# A nanobody against an acidic helix of a PIN-family toxin

A glutamate sat at the heart of this site, projecting from a helix with other acidic residues around it and a hydrophobic patch alongside. The target was a putative PIN-family toxin component of a toxin-antitoxin system from Bacteroidota, and the binder was a nanobody. All structures and outcomes here came from computation, and none was measured in an assay.

Target: MRNSFFVIDTNTLISAFLSQQSKPVLAYERVKQIGKVSASIETYNEFCDTFIRDKFDKYISLETRLDILEGYGEIAVFSEISETITACRDPEDNKFLELAIAINASCIITGDKDLLELNPFRGIPILNAADFLNVF

Starting nanobody: EVQLVESGGGLVQPGGSLRLSCAASGFNIDPYSMSWVRQAPGKGLEWVSYIFRYSAITNYADSVKGRFTISRDNSKNTLYLQMNSLRAEDTASYYCARGWRRLKGMSVWGQGTLVTVSS

Backbone model:
Amino acid sequence: MRNSFFVIDTNTLISAFLSQQSKPVLAYERVKQIGKVSASIETYNEFCDTFIRDKFDKYISLETRLDILEGYGEIAVFSEISETITACRDPEDNKFLELAIAINASCIITGDKDLLELNPFRGIPILNAADFLNVF
Amino acid sequence: EVQLVESGGGLVQPGGSLRLSCAASGFNIDPYSMSWVRQAPGKGLEWVSYIFRYSAITNYADSVKGRFTISRDNSKNTLYLQMNSLRAEDTASYYCARGWRRLKGMSVWGQGTLVTVSS
């Protein structure tokens, strides 16, 4: 039984699915090897709403992006949020902290400087993909 | 026992409205993507609409877009299809299914409810 849960922010997930040999790809694959990706309804909806936008049509078809989104929803471990957090300058980023606390995450993986500067958050590391790969 | 039971079909005049319901038992629908599929008399199956898990995404066939609305009510464990501005070509048996798109292995099917659009 695996007990390690990881939070990956929306932009890092999109980068992992748009690229083939990037640090986000390697980080995503490492998470699947050592634990589970996690989601809340709020983080999953943000991923869906962002990745279906037609600006991504030039990279991969909508049909493939829908397959990716449904597949991610199937493998991610979903958690209900247990407390409201207001630590981020951008309130839309608080959902990643809320998920991490709710699922007792081992790490938050993000390139967002506003999240990174909160590292560590209540003992939870917040790392970019490269630093995550060096530590985990 | 995992089961889907459709209801709400019937005879309606062109331009009319119906609401189909699909009651699930033996599982909760919210963590699953769900679909409506129809079969006109003498024709093959036609996908009508899907709703992703947690209602994250909804989508519709071009033939029904703007007229039909898929939704769910988690407290009643029920999927809905609101059908407005009905046309004769909407006449079909309507099925509720667990899954989305034809190739994703729709795993549970209802028995269907007949909708007839006729004057």

Numbering runs sequentially along each chain, without an antibody scheme. That glutamate, the target's Glu70, made a hydrogen bond with the binder's Ser33 in CDR1 and a salt bridge with Arg53 in CDR2, while Phe52 (CDR2) and Trp100 (CDR3) lay against it. Each mutant was built on the current lead and compared with it.

## The acidic helix and its flanks

S33D/I57M/R101H was predicted to bind far worse and gave no reliable pose. The binder's Ser33 had bonded to Glu70, Ile57 in CDR2 had covered the target's Cys48 and Leu66, and Arg101 in CDR3 had formed salt bridges with Glu63 and Asp67. Adding a carboxylate beside Glu70 while removing a positive charge probably suited this acidic surface poorly, though the swaps could not be separated.

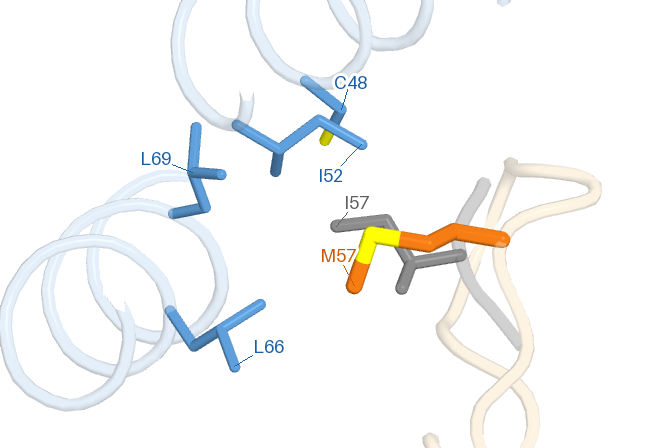
I57M overlaid on the starting pose near Cys48, Ile52, Leu66 and Leu69, with the old side chain gray, the new one orange and target residues blue. Here and below, any dashes link polar atoms that lie close in one sampled model; the description keeps to bonds found in a majority of the models.

R53K/W100Y was predicted to bind more weakly. The binder's Lys53 still lay against the target's Tyr44 and Gly73, but its salt bridge went to Glu74, whereas arginine's had gone to Glu70. Tyr100 gave up tryptophan's contact with Leu66, stayed against Glu70 and hydrogen-bonded to Asp67. Either lost contact could have mattered.

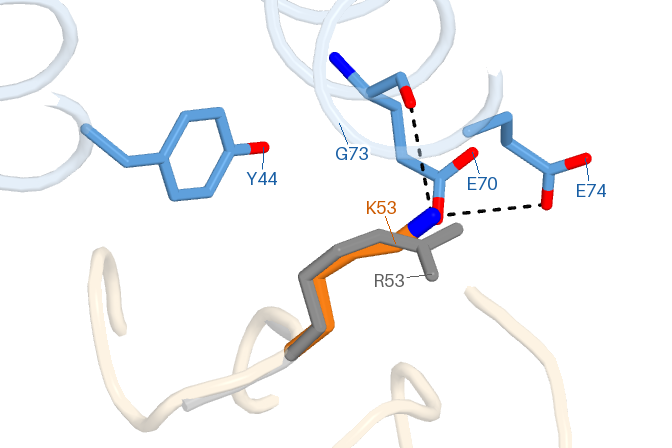
R53K beside the target's Tyr44, Glu70, Gly73 and Glu74.

## CDR2 and the hydrophobic patch

With Y50G/Y54E/I57K, the nanobody was predicted to bind much more weakly, and the model could not place it with confidence. In CDR2, Tyr50 had only grazed the target's Leu66, but Tyr54 had rested on Ile41 and Phe78, and Ile57 on Cys48 and Leu66. Charged side chains are costly to bury against such nonpolar partners, which may explain the result.

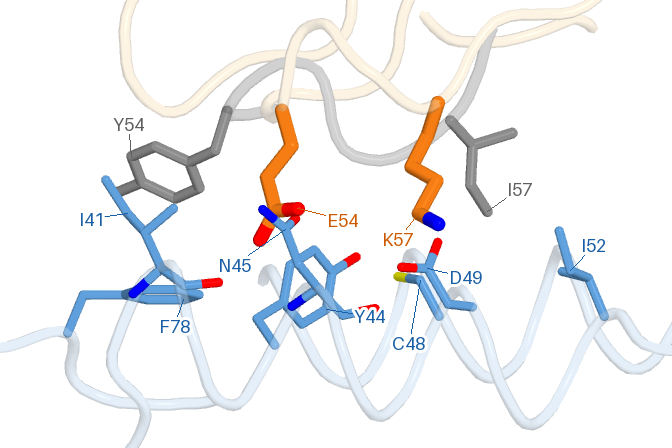
I57K and Y54E overlaid on the starting pose, near the target's Ile41, Cys48, Ile52 and Phe78.

F52Y/W100N/K104F was predicted to bind far worse, leaving no trustworthy complex to inspect. The binder's Phe52 had nestled against Leu66, Leu69 and Glu70, where an added hydroxyl might have been hard to accommodate. Asparagine offered little of the surface that Trp100 had spread over Leu66, Asp67 and Glu70. Lys104, in CDR3, had made no lasting contact.

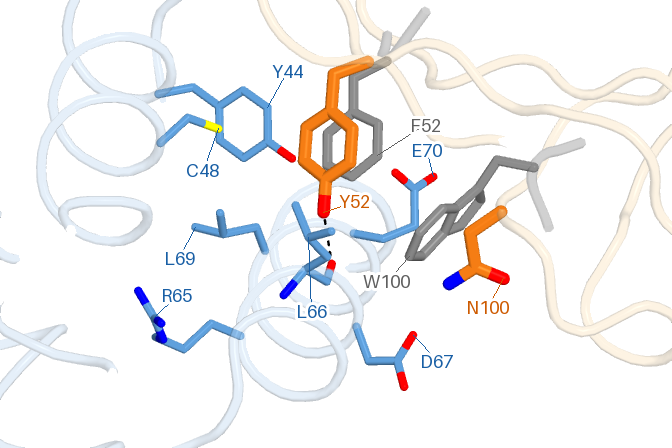
F52Y and W100N near the target's Leu66, Asp67, Leu69 and Glu70.

The mutant I57G/W100Y/K104G was predicted to bind much worse, and its pose was uncertain. Glycine removed the binder side chain that had covered Cys48 and Leu66, while the tyrosine swap altered another of Leu66's partners. The new glycines may also have loosened both loops.

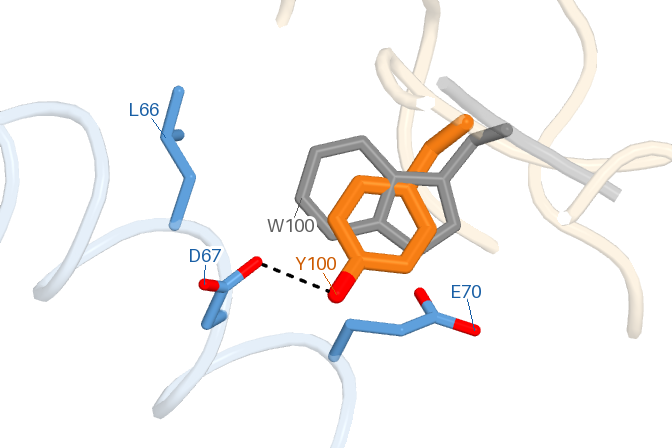
W100Y with the target's Leu66, Asp67 and Glu70.

R53K/Y54R/A56I was predicted to bind far more weakly, with no dependable pose. It replaced the binder arginine that had paired with Glu70, put a charge where Tyr54 had met Ile41 and Phe78, and enlarged Ala56, which had sat against the target's Tyr44 and Cys48. Extra positive charge alone was apparently not enough for this partly nonpolar site.

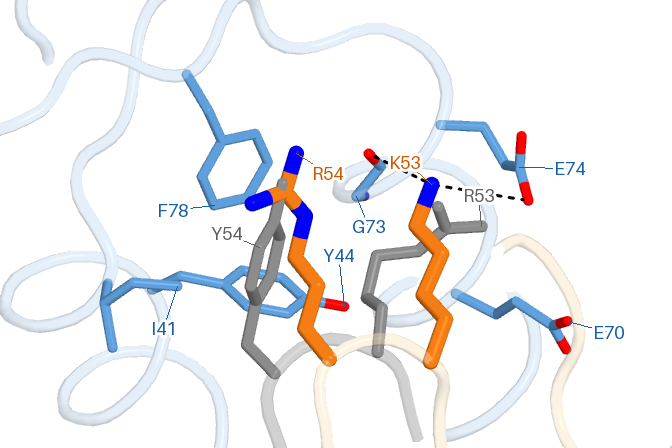
R53K and Y54R near the target's Ile41, Tyr44, Glu70, Glu74 and Phe78.

For F52H/R53K/Y54I, the prediction was much weaker binding and an unsettled pose. Histidine was a smaller, more polar partner for the target's Leu66 and Leu69, and isoleucine lacked the flat ring that had faced Ile41 and Phe78. With Arg53 changed too, no swap could take the blame alone.

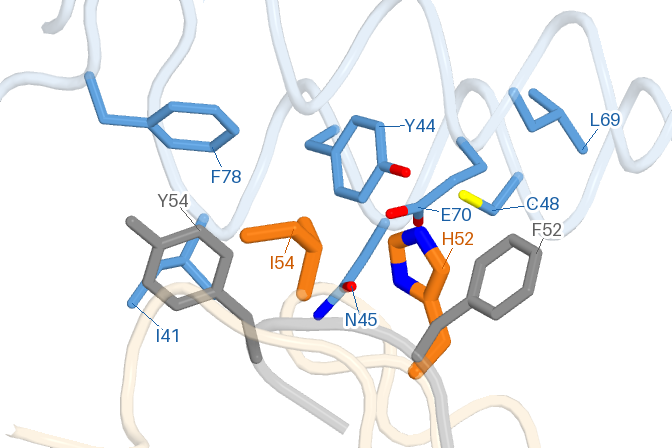
F52H and Y54I overlaid on the starting pose, near the target's Ile41, Tyr44, Leu69, Glu70 and Phe78.

## Around Asp67 and Asn45

W100Y/R102K was predicted to bind more tightly and became the current lead. The binder's Tyr100 no longer covered Leu66, but it lay against Asp67 and Glu70 and hydrogen-bonded to both the side chain and backbone of Asp67. Neither arginine nor lysine at 102, in CDR3, held a contact. Tyrosine's pairing of a ring with a hydrogen-bond donor plausibly suited this acidic spot. It also suggested that R53K had been the liability in R53K/W100Y, although W100Y was never tested alone.

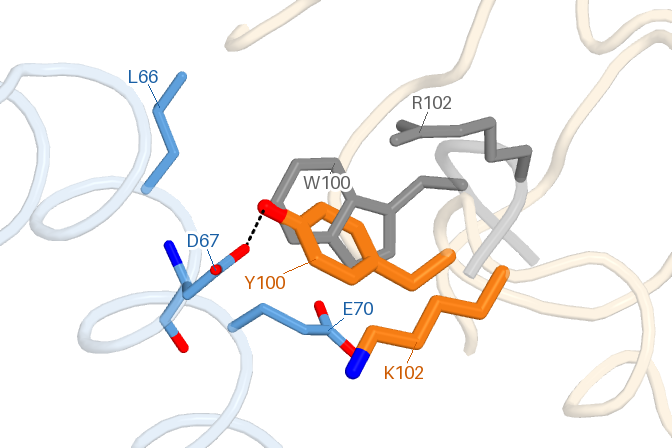
W100Y and R102K, with the target's Leu66, Asp67 and Glu70.

D30N/S55N/S107D was predicted to bind better, and these swaps were carried forward too. In the binder's CDR2, Ser55 had only brushed the target's Asn45, whereas the longer Asn55 hydrogen-bonded to it. Asn30 in CDR1 gained a light touch on Ile41, and position 107 in CDR3 stayed off the target. The new bond was the most visible explanation, though not a proven one.

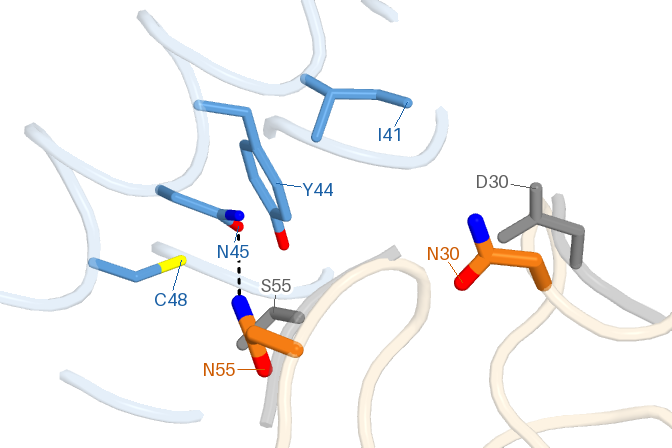
S55N and D30N near the target's Ile41, Tyr44, Asn45 and Cys48.

I57R/N59F/R101N was predicted to bind far worse. In the current lead, the binder's Ile57 lay on the target's Cys48 and Ile52. Arg57 kept Ile52 and found a salt bridge with Asp49, while Phe59 in CDR2 turned a glancing contact with Leu66 into real packing. But Asn101 merely skimmed Asp67, without arginine's salt bridges to Glu63 and Asp67, and the bond from Asn55 to Asn45 vanished. These losses seemed to outweigh the gains.

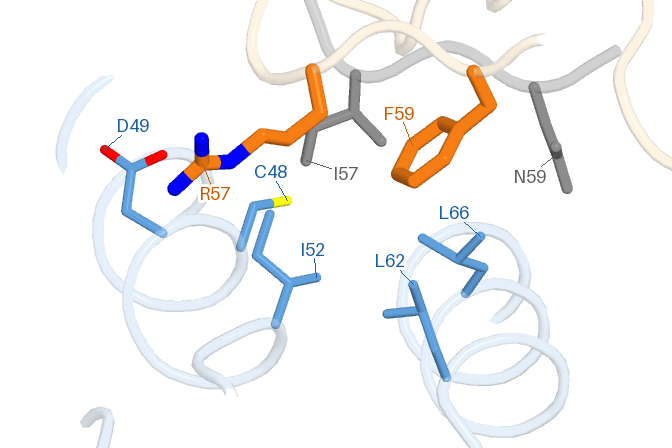
I57R and N59F among the target's Cys48, Asp49, Ile52, Leu62 and Leu66.

## The aromatic contacts

F52L/Y100A was predicted to bind much more weakly. The binder's Phe52 had spanned Cys48, Leu66, Leu69 and Glu70, but leucine reached only Glu70. Ala100 lost hold of the target altogether, including tyrosine's hydrogen bond to Asp67.

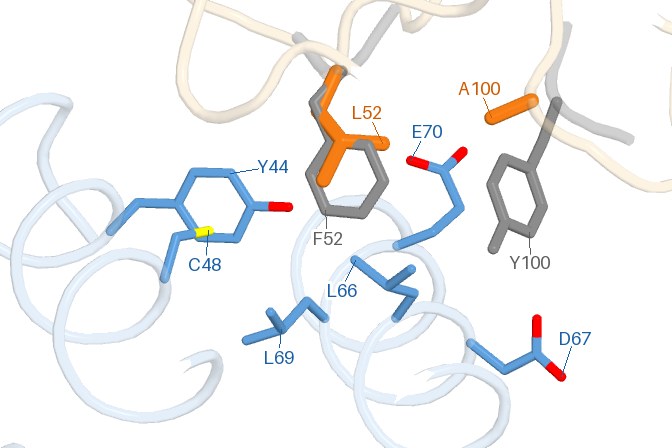
F52L and Y100A near the target's Cys48, Leu66, Asp67, Leu69 and Glu70.

F52L/Y100F was likewise predicted to bind far worse. The binder's Phe100 lay against Leu66 and Glu70 but had no hydroxyl for Asp67, and Leu52 again reached only Glu70. A ring at 100 was therefore not enough, which pointed to the shared leucine, the missing hydroxyl or both.

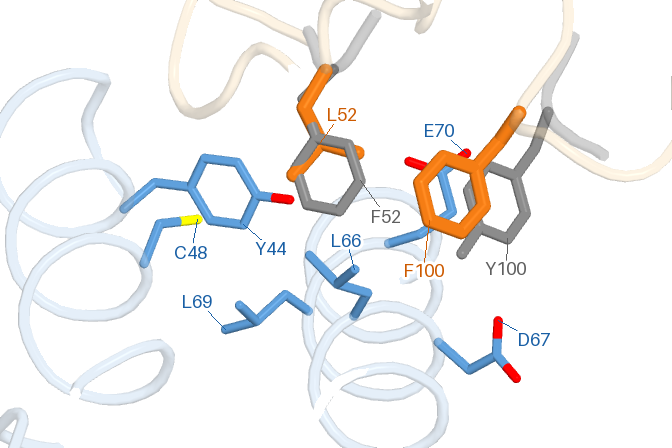
F52L and Y100F near the target's Cys48, Leu66, Asp67, Leu69 and Glu70.

With F52L/Y54T, the binder was predicted to bind much worse, and no convincing pose emerged. Tyr100 was intact, but CDR2 lost both the Phe52 ring and that of Tyr54, which in the current lead met the target's Ile41, Tyr44 and Phe78. The smaller side chains probably left the hydrophobic patch poorly covered.

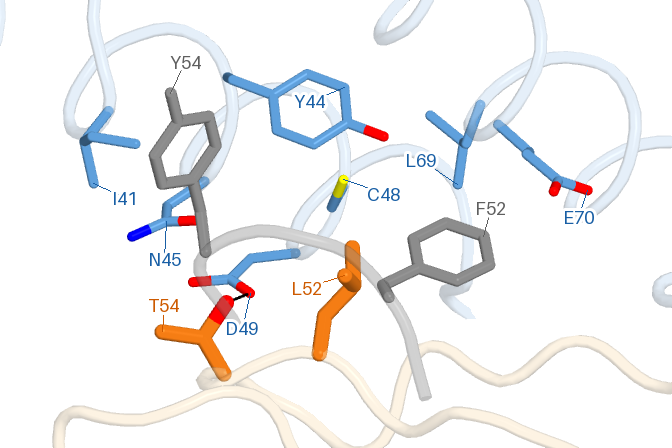
F52L and Y54T near the target's Ile41, Tyr44, Cys48, Leu69 and Glu70.

Y54F/N55W was predicted to bind far more weakly. The binder's Phe54 kept Ile41 and Phe78 but lost Tyr44, and Trp55 forfeited the hydrogen bond to Asn45 without finding another partner. Elsewhere, Ala56 replaced Phe52 against Cys48, and Arg101 gained packing on Glu63. Bulk at 55 may have shifted the loop, though the loss of the hydroxyl at 54 could also have contributed.

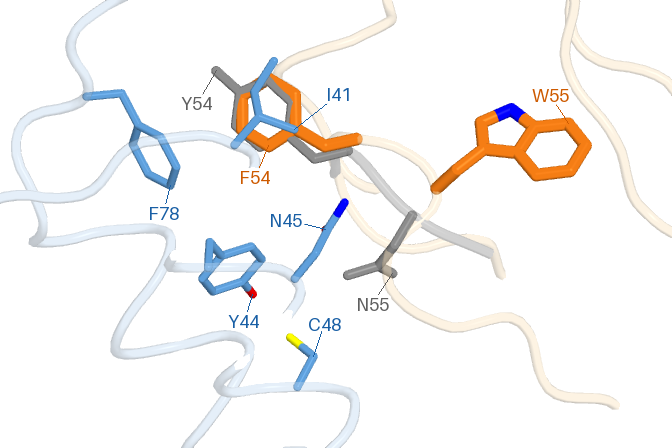
Y54F and N55W near the target's Ile41, Tyr44, Asn45, Cys48 and Phe78.

## The rim of the interface

Y32H/A56T/K104E was predicted to bind more tightly and became the current lead. These binder positions, in CDR1, CDR2 and CDR3 respectively, made no persistent contact in either the previous lead or the mutant, so the contacts did not explain the gain.

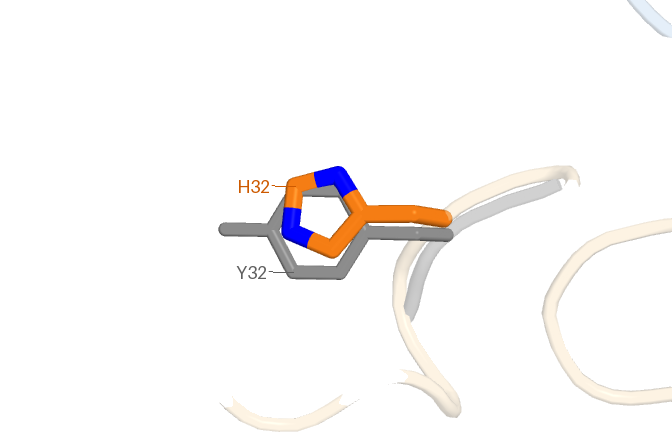
Y32H, with no target residue close enough to be drawn.

## What the target wanted

That mutant was the best design overall. It carried D30N/Y32H/S55N/A56T/W100Y/R102K/K104E/S107D, had a confidently modelled interface and was predicted to bind far better than the starting nanobody.

Final nanobody: EVQLVESGGGLVQPGGSLRLSCAASGFNINPHSMSWVRQAPGKGLEWVSYIFRYNTITNYADSVKGRFTISRDNSKNTLYLQMNSLRAEDTASYYCARGYRKLEGMDVWGQGTLVTVSS

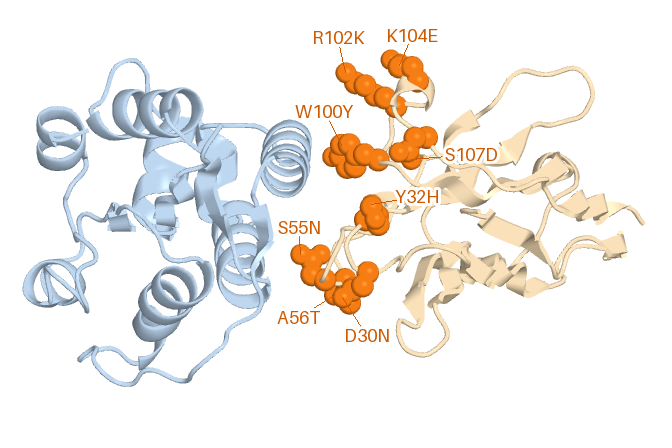
The final complex, with the target pale blue, the binder pale orange and side chains that differ from the start as orange spheres.

The predictions favored hydrogen-bond donors and arginines facing the acidic helix. On the binder, that meant Ser33 and Arg53 for Glu70, Arg101 for Asp67, and a tyrosine at 100 that lay on Asp67 and Glu70 while bonding to Asp67's side chain and the backbone of Leu66 and Asp67.

For the hydrophobic patch, they favored Phe52 across Cys48, Leu66, Leu69 and Glu70, Tyr54 on Ile41 and Phe78, and a branched nonpolar Ile57 on the target's Cys48 and Ile52. Beside these, a modest polar side chain, Asn55, reached Asn45.

They disfavored mutants with an acid at binder position 33, a smaller or more polar residue at 52, lysine at 53, a charge at 54 or 57, bulk at 55, a small side chain at 100, or no arginine at 101. Since every mutant combined swaps, each of these preferences remained an inference.